A nanobody against a bacterial integrase

The site on this bacterial integrase poses a mixed chemical problem. A strand rich in lysine and arginine lies near a helix that displays acidic, hydrophobic and basic side chains in turn, so a binder has to accommodate both charge and nonpolar surface in a small area. All structures and binding effects here come from computation, and none is a measurement.

Target sequence: MKHKVKWTKRCEDGIKREVRVEITRGGLKWQFKRADEDRWDYDSQPTEEEWTTLEEILNLRARRGKGLTMQEAVRRQRRLG

Starting nanobody: DVQLVESGGGLVNPGGSLRLSCAASGRTSSIGSTGWFRQAPGKEREFVVAITWKDISMDAVSLEGRFTISRDNAKNTVYLQINSLRPEDTAVYYCASADSSRIFLSVYDEDYDYWGQGTLVTVSS

The two are predicted to dock like this:
């Protein structure tokens, strides 16, 4: 079972932003990369859209008997803010 | 209902590029996600890339970023750009779509409701 989720969003300014989330027992590790920047951002908080996207992807995995523990972990982290 | 028609397939040399189109007609306003799948001879159909109406996309990691998806809402068309083509990319490429009320984004073919007939891409070896 994979504990990593990733996606790309083309932002309104036309620049692509890649989002990666590693889901672990200790919490979530978010990583962000804009195509016009050199480095990965490990420090920013996810936006509400990014939280929603993660939960939607995990909902699909849960429908297949995968990722129930990941869904619970993500919901807990989102509530803690 | 939604109808999908792929186009743009053909014979290309290794290292070449190709752009496939997936034109949608019918109840296109309900489309939430469009994905590309491919099936090589003797193999199971596999996920390539998908995009949502919010321009959120995912691709198969094994394809190393050579496959890029985009959409043009004005033409109800989704494109698949294939770069650095290899003989192993030879396959029938299918586009598929799902209603926004049913799924958001999926790598699984069973989550898609409407399918095109496919377009053949052949990469010479």
């Amino acid at each position: 079972m994979k504990h990593k989720v990733k996606w790309t969003k083309r932002c309104e300014d036309g620049i692509k932003r890649e989002v990666r989330v590693e889901i672990t027992r200790g919490g979530l590790k978010w990583q962000f990369k804009r195509a016009d920047e050199d480095r990965w951002d490990y420090d920013s908080q996810p936006t509400e859209e990014e939280w929603t996207t993660l939960e939607e992807i995990l909902n699909l995995r849960a429908r297949r008997g995968k990722g129930l523990t990941m869904q619970e972990a993500v919901r807990r982290q989102r509530r803690l803010g | 209902d939604v109808q999908l028609v792929e186009s743009g397939g053909g014979l290309v040399n290794p290292g070449g590029s190709l752009r496939l189109s997936c034109a949608a007609s019918g109840r296109t306003s309900s489309i939430g996600s469009t994905g590309w799948f491919r099936q090589a001879p003797g193999k199971e159909r596999e996920f390539v890339v998908a995009i949502t109406w919010k321009d959120i996309s995912m691709d198969a990691v094994s394809l190393e970023g050579r496959f890029t998806i985009s959409r043009d809402n004005a033409k109800n068309t989704v494109y698949l750009q294939i770069n650095s083509l290899r003989p192993e990319d030879t396959a029938v490429y299918y586009c598929a779509s799902a209603d926004s009320s049913r799924i958001f984004l999926s790598v699984y073919d069973e989550d898609y409701d409407y399918w095109g007939q496919g377009t053949l891409v052949t990469v010479s070896s």

Residues are numbered sequentially along each chain, not by an antibody scheme. At the start, the nanobody's CDR2 loop hydrogen-bonds along the target strand from T8 to R10, while CDR3 meets the helix from E56 to R64. Every mutation is in the nanobody and is compared with the current lead, the best design up to that point.

Trial 1. L105->F changes a CDR3 leucine that only grazes target L60. Predicted binding is much stronger, and this variant becomes the current lead. The phenylalanine packs against target I57 and L60, probably covering hydrophobic surface that leucine could not. Other contacts shift too: binder Y108 gains a hydrogen bond to the target L60 backbone and packs on target R63, binder I56 trades target T53 for E49, and binder D111 loses its salt bridge to target R64.

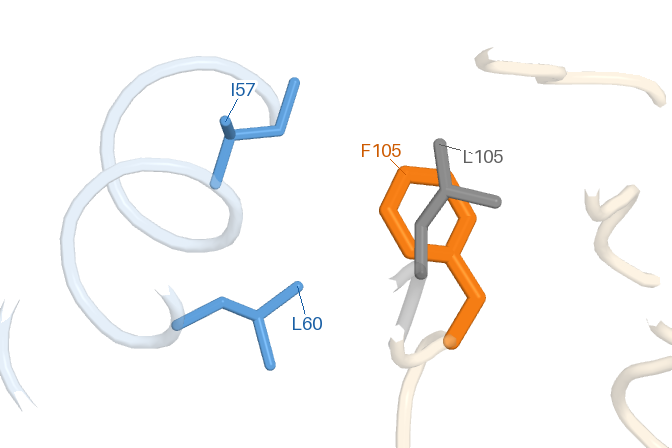
L105->F beside target I57 and L60, with the old side chain gray, the new one orange and target residues blue. Throughout, dashed lines are the polar contacts of just the one model drawn; the text follows the consensus of the predictions, so the two can differ.

Trial 2. D111->E lengthens a CDR3 acid that forms a salt bridge with target R63. Computed binding goes down sharply. The variant has no reliable pose, so its contacts cannot be read. Since the charge is unchanged, the extra methylene may misplace the carboxylate.

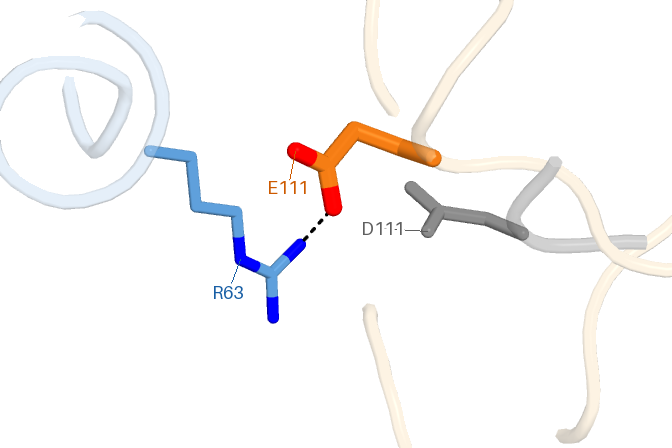
D111->E with target R63.

Trial 3. D55->G removes a CDR2 side chain that rests against target R10, at a position that also pairs with the R10 backbone. The mutation is computed to be highly unfavorable, and no dependable pose emerges. Glycine can still make backbone hydrogen bonds, but it may loosen the loop, and it leaves no acid beside the arginine.

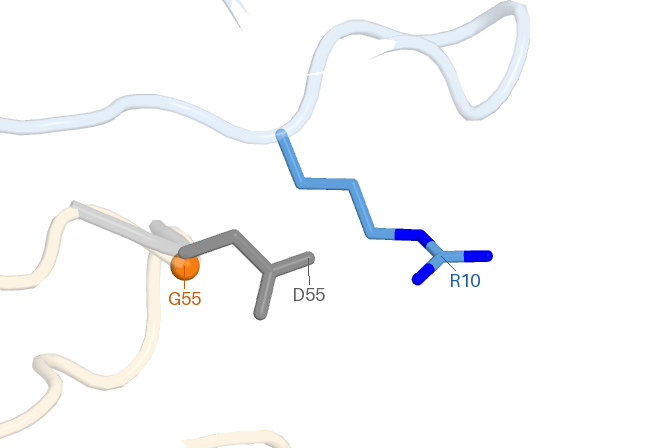
D55->G laid onto the earlier design's pose, with target R10.

Trial 4. V107->I adds a carbon to a CDR3 residue in marginal contact with target L60. Computed binding goes up, and the mutation joins F105 in the current lead. Isoleucine still only brushes L60, so the contacts do not explain the gain.

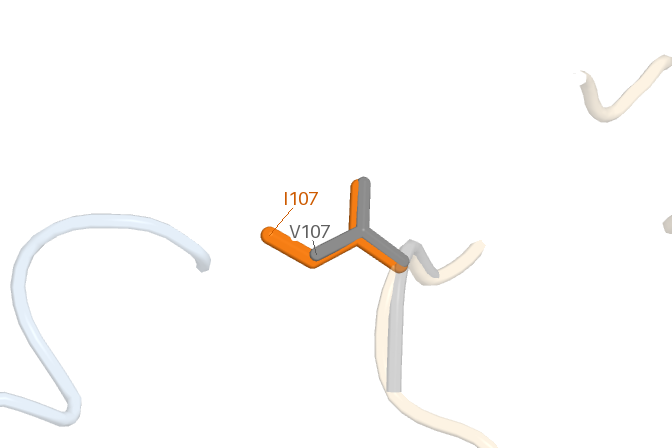
V107->I, with no target residue close enough to draw.

Trial 5. D111->E is now made alongside I107, where the aspartate still pairs with target R63. It is predicted to weaken binding greatly, again leaving the pose unresolved. The same result in a different background suggests that side-chain length matters here as well as charge.

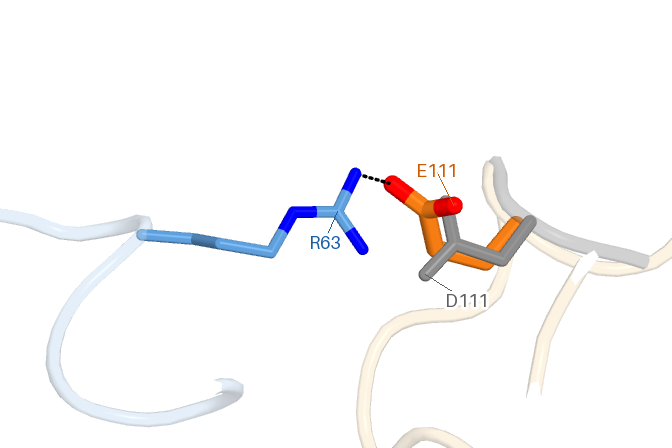
D111->E in the I107 background, with target R63.

Trial 6. S106->M replaces a small CDR3 residue lying at the fringe of target L60 and R63. Predicted binding is far weaker, and the nanobody cannot be placed with confidence. There may be too little room for methionine, or the serine may help shape the loop.

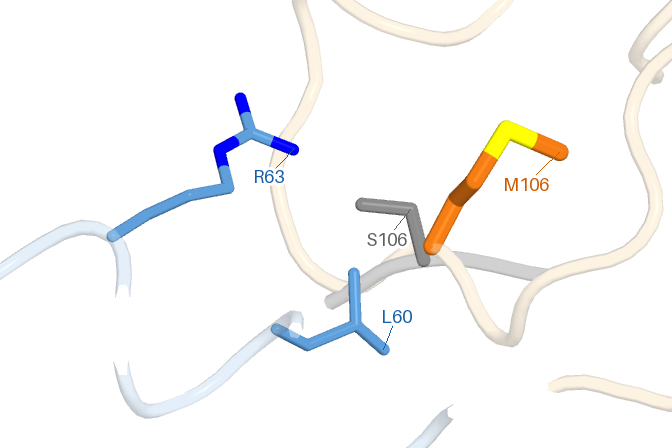
S106->M laid onto the earlier design's pose, with target L60 and R63.

Trial 7. T52->N alters a CDR2 threonine that has no persistent contact with the target. The mutation is computed to be favorable, so the current lead now carries N52, F105 and I107. Asparagine makes no lasting contact either, and binder I56 stops packing on target K9. Neither observation explains the gain, which might come from loop conformation.

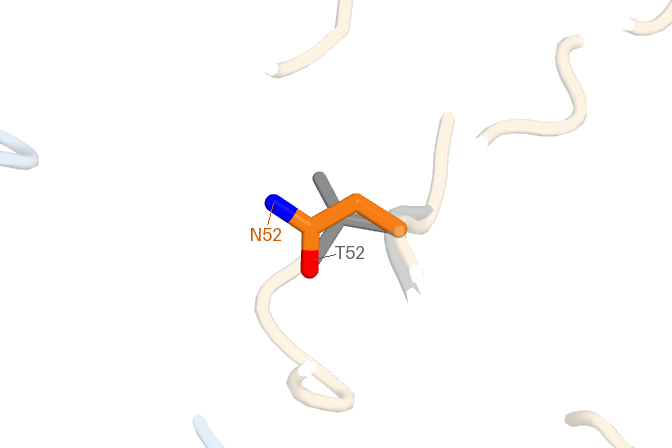
T52->N, with no target residue near enough to show.

Trial 8. F104->L swaps out a CDR3 ring that packs against target T53 and E56. Computed binding drops steeply. Leucine keeps only the E56 contact, and neighboring binder F105 loses touch with target L60. Hydrophobicity alone appears unable to replace the ring's reach and shape.

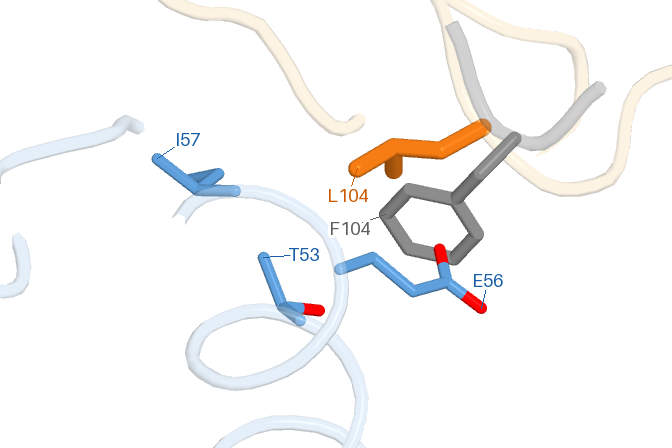
F104->L with target T53, E56 and I57.

Trial 9. Y108->T shortens a CDR3 residue that packs against target L60, R63 and R64 and hydrogen-bonds to the L60 backbone. Predicted binding is much weaker. Threonine retains only the packing on L60. Binder F104 picks up target T52, but binder F105 loses target L60 and binder E110 loses its salt bridge to target R63. The tyrosine seems to support its neighbors' contacts as well as its own.

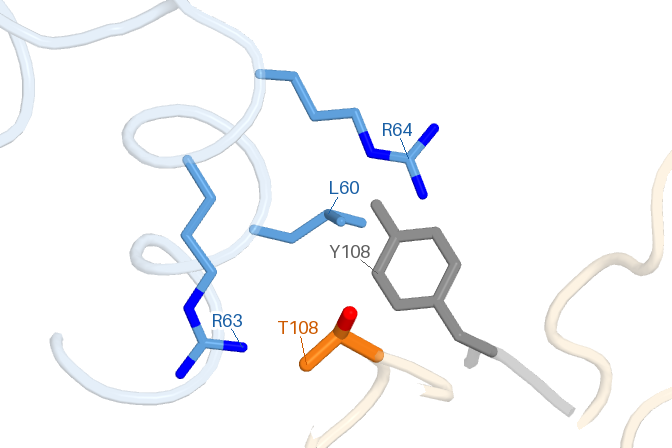
Y108->T with target L60, R63 and R64.

Trial 10. F104->S puts a small polar residue in place of the ring on target T53 and E56. Computed binding goes down, though less than with leucine. Serine hydrogen-bonds to E56, and binder E110 gains a salt bridge to target R64. These polar contacts may partly offset the lost packing.

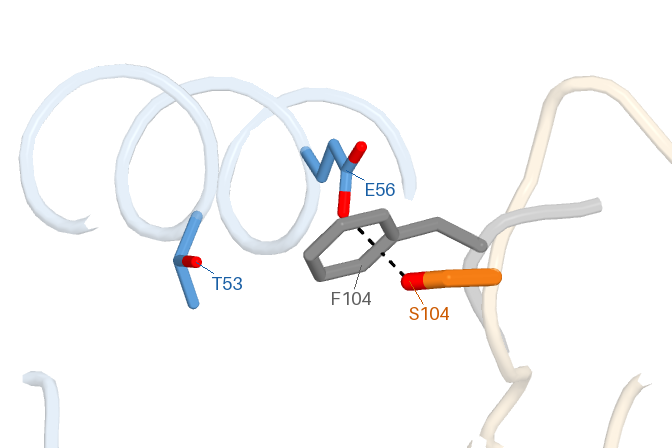
F104->S with target T53 and E56.

Trial 11. Y112->S removes a CDR3 ring with no sustained target contact. Predicted binding is essentially unchanged, and the current lead keeps its tyrosine. Serine also stays clear of the target. Contacts appear from binder I56, I107 and E110 to target K9, L60 and R64, respectively, without evident benefit.

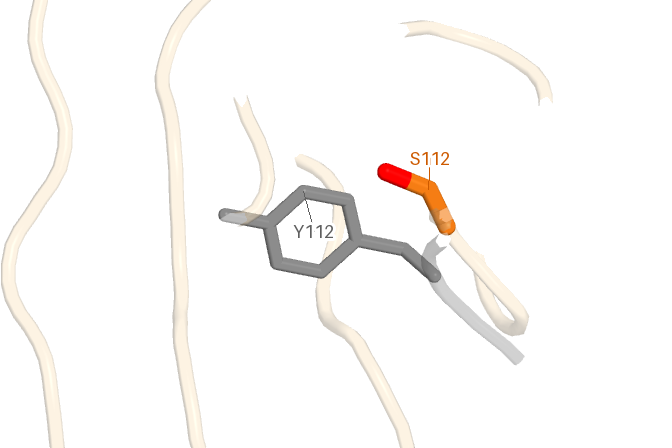
Y112->S, with no target residue within drawing range.

Trial 12. Y108->D substitutes an acid for the tyrosine that spans target L60, R63 and R64. This is computed to be strongly unfavorable. Aspartate packs on R64 and forms a salt bridge with it, but the backbone hydrogen bond disappears, as do the links from binder F105 to target L60 and binder E110 to target R63. Charge pairing apparently cannot make up for the ring and its hydroxyl.

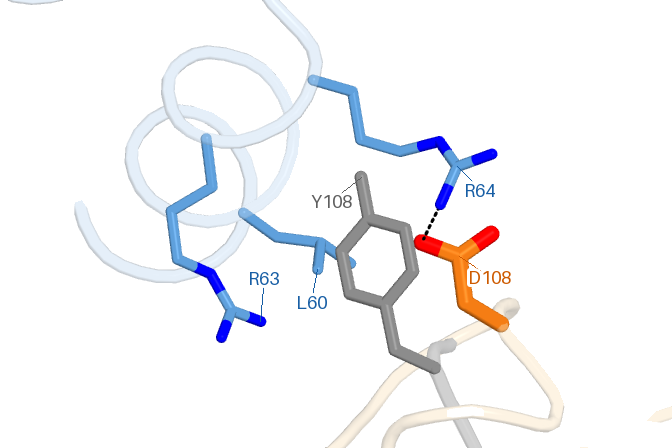
Y108->D with target L60, R63 and R64.

Trial 13. Y108->V places a compact hydrophobe at the same site on target L60, R63 and R64. Computed binding falls a long way. Valine scarcely reaches any of them, binder F105 comes off target I57 and L60, and binder E110 again loses target R63. Polar, acidic and nonpolar replacements all fare poorly, probably because each is too short to do the tyrosine's work.

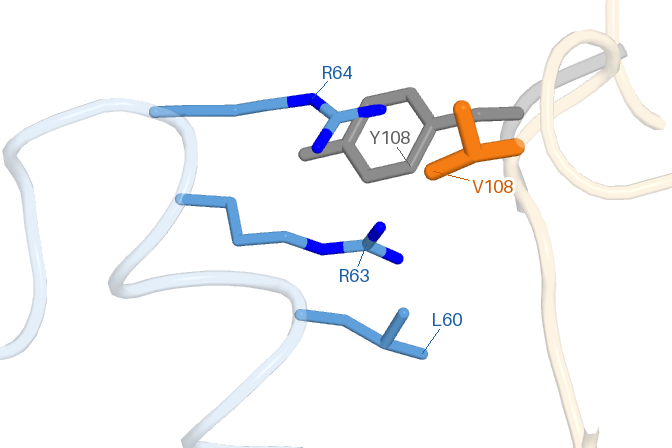
Y108->V with target L60, R63 and R64.

Trial 14. M58->E introduces a charge where a CDR2 methionine packs against target I57. The mutation is predicted to weaken binding severely, and no trustworthy pose results. Despite the basic residues nearby, a carboxylate against isoleucine would probably shed water with little in return.

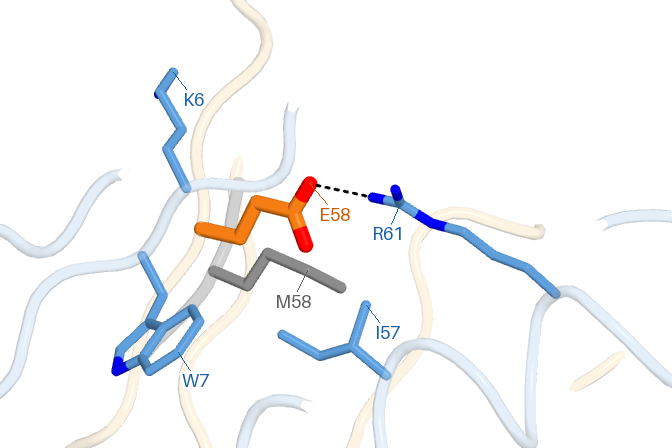
M58->E with target K6, W7, I57 and R61.

Trial 15. S57->T adds a methyl group to a CDR2 serine whose backbone pairs with that of target T8. Predicted binding is weaker. The pairing survives and binder I56 regains target K9, so the contacts give no clear reason for the decline.

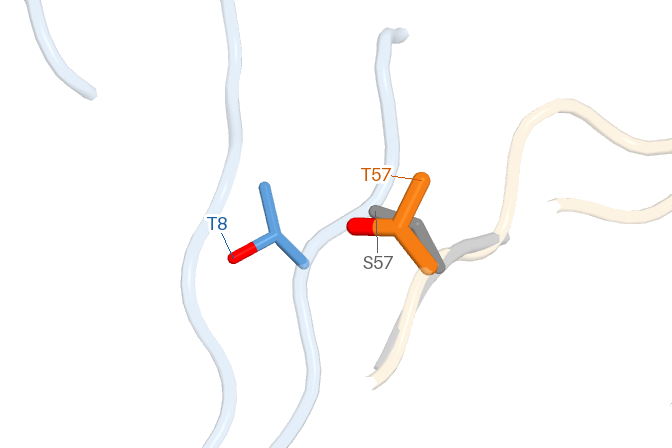
S57->T with target T8.

Trial 16. S57->N brings an amide to the same position, paired with target T8. The change is computed to be unfavorable. Asparagine keeps the backbone pairing, adds a hydrogen bond to the T8 backbone and packs on T8, while binder I56 again touches target K9. More contacts do not help, and since threonine also loses ground, a small side chain may simply fit this position better.

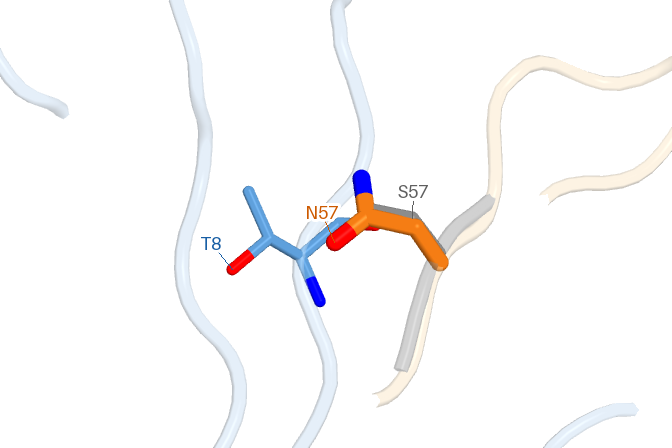
S57->N with target T8.

The best design overall is the lead from trial 7, carrying T52->N, L105->F and V107->I. Its interface is modelled with confidence, and its predicted binding is much stronger than that of the starting nanobody.

Final nanobody: DVQLVESGGGLVNPGGSLRLSCAASGRTSSIGSTGWFRQAPGKEREFVVAINWKDISMDAVSLEGRFTISRDNAKNTVYLQINSLRPEDTAVYYCASADSSRIFFSIYDEDYDYWGQGTLVTVSS

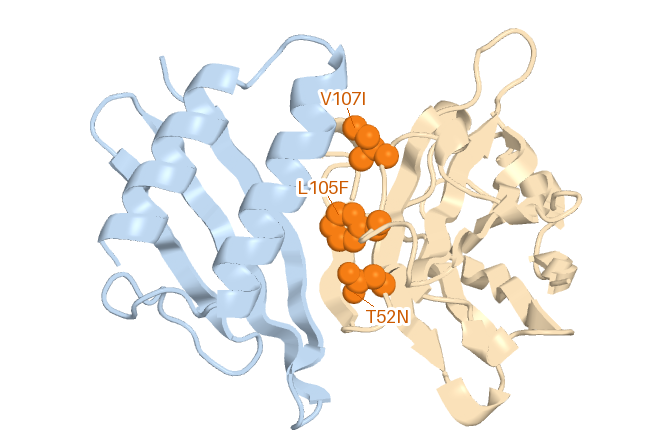
The whole final complex, with the target pale blue, the binder pale orange and side chains that differ from the start as orange spheres.

Along the target strand, the predictions favor backbone hydrogen bonds from binder K54, D55 and S57 to target K9, R10 and T8, with aspartate preferred over glycine at 55 and a small serine at 57. Nonpolar binder residues sit alongside, with I56 on target W7 and E49, and M58 on target I57.

On the helix, they favor aromatic side chains: binder F104 over target T53 and E56, F105 over target I57 and L60, and Y108 across target L60, R63 and R64, with its hydrogen bond to the backbone. Binder E110 and D111 supply acids for target R63, the shorter aspartate being preferred at 111. Binder N52 and I107 help for reasons the contacts leave open, and position 112 tolerates serine.

The predictions argue against shrinking the binder's interface rings, enlarging its serines at 57 and 106, or putting an acid against target I57. In these models, an added hydrogen bond or salt bridge does not repay the loss of well-fitted aromatic packing.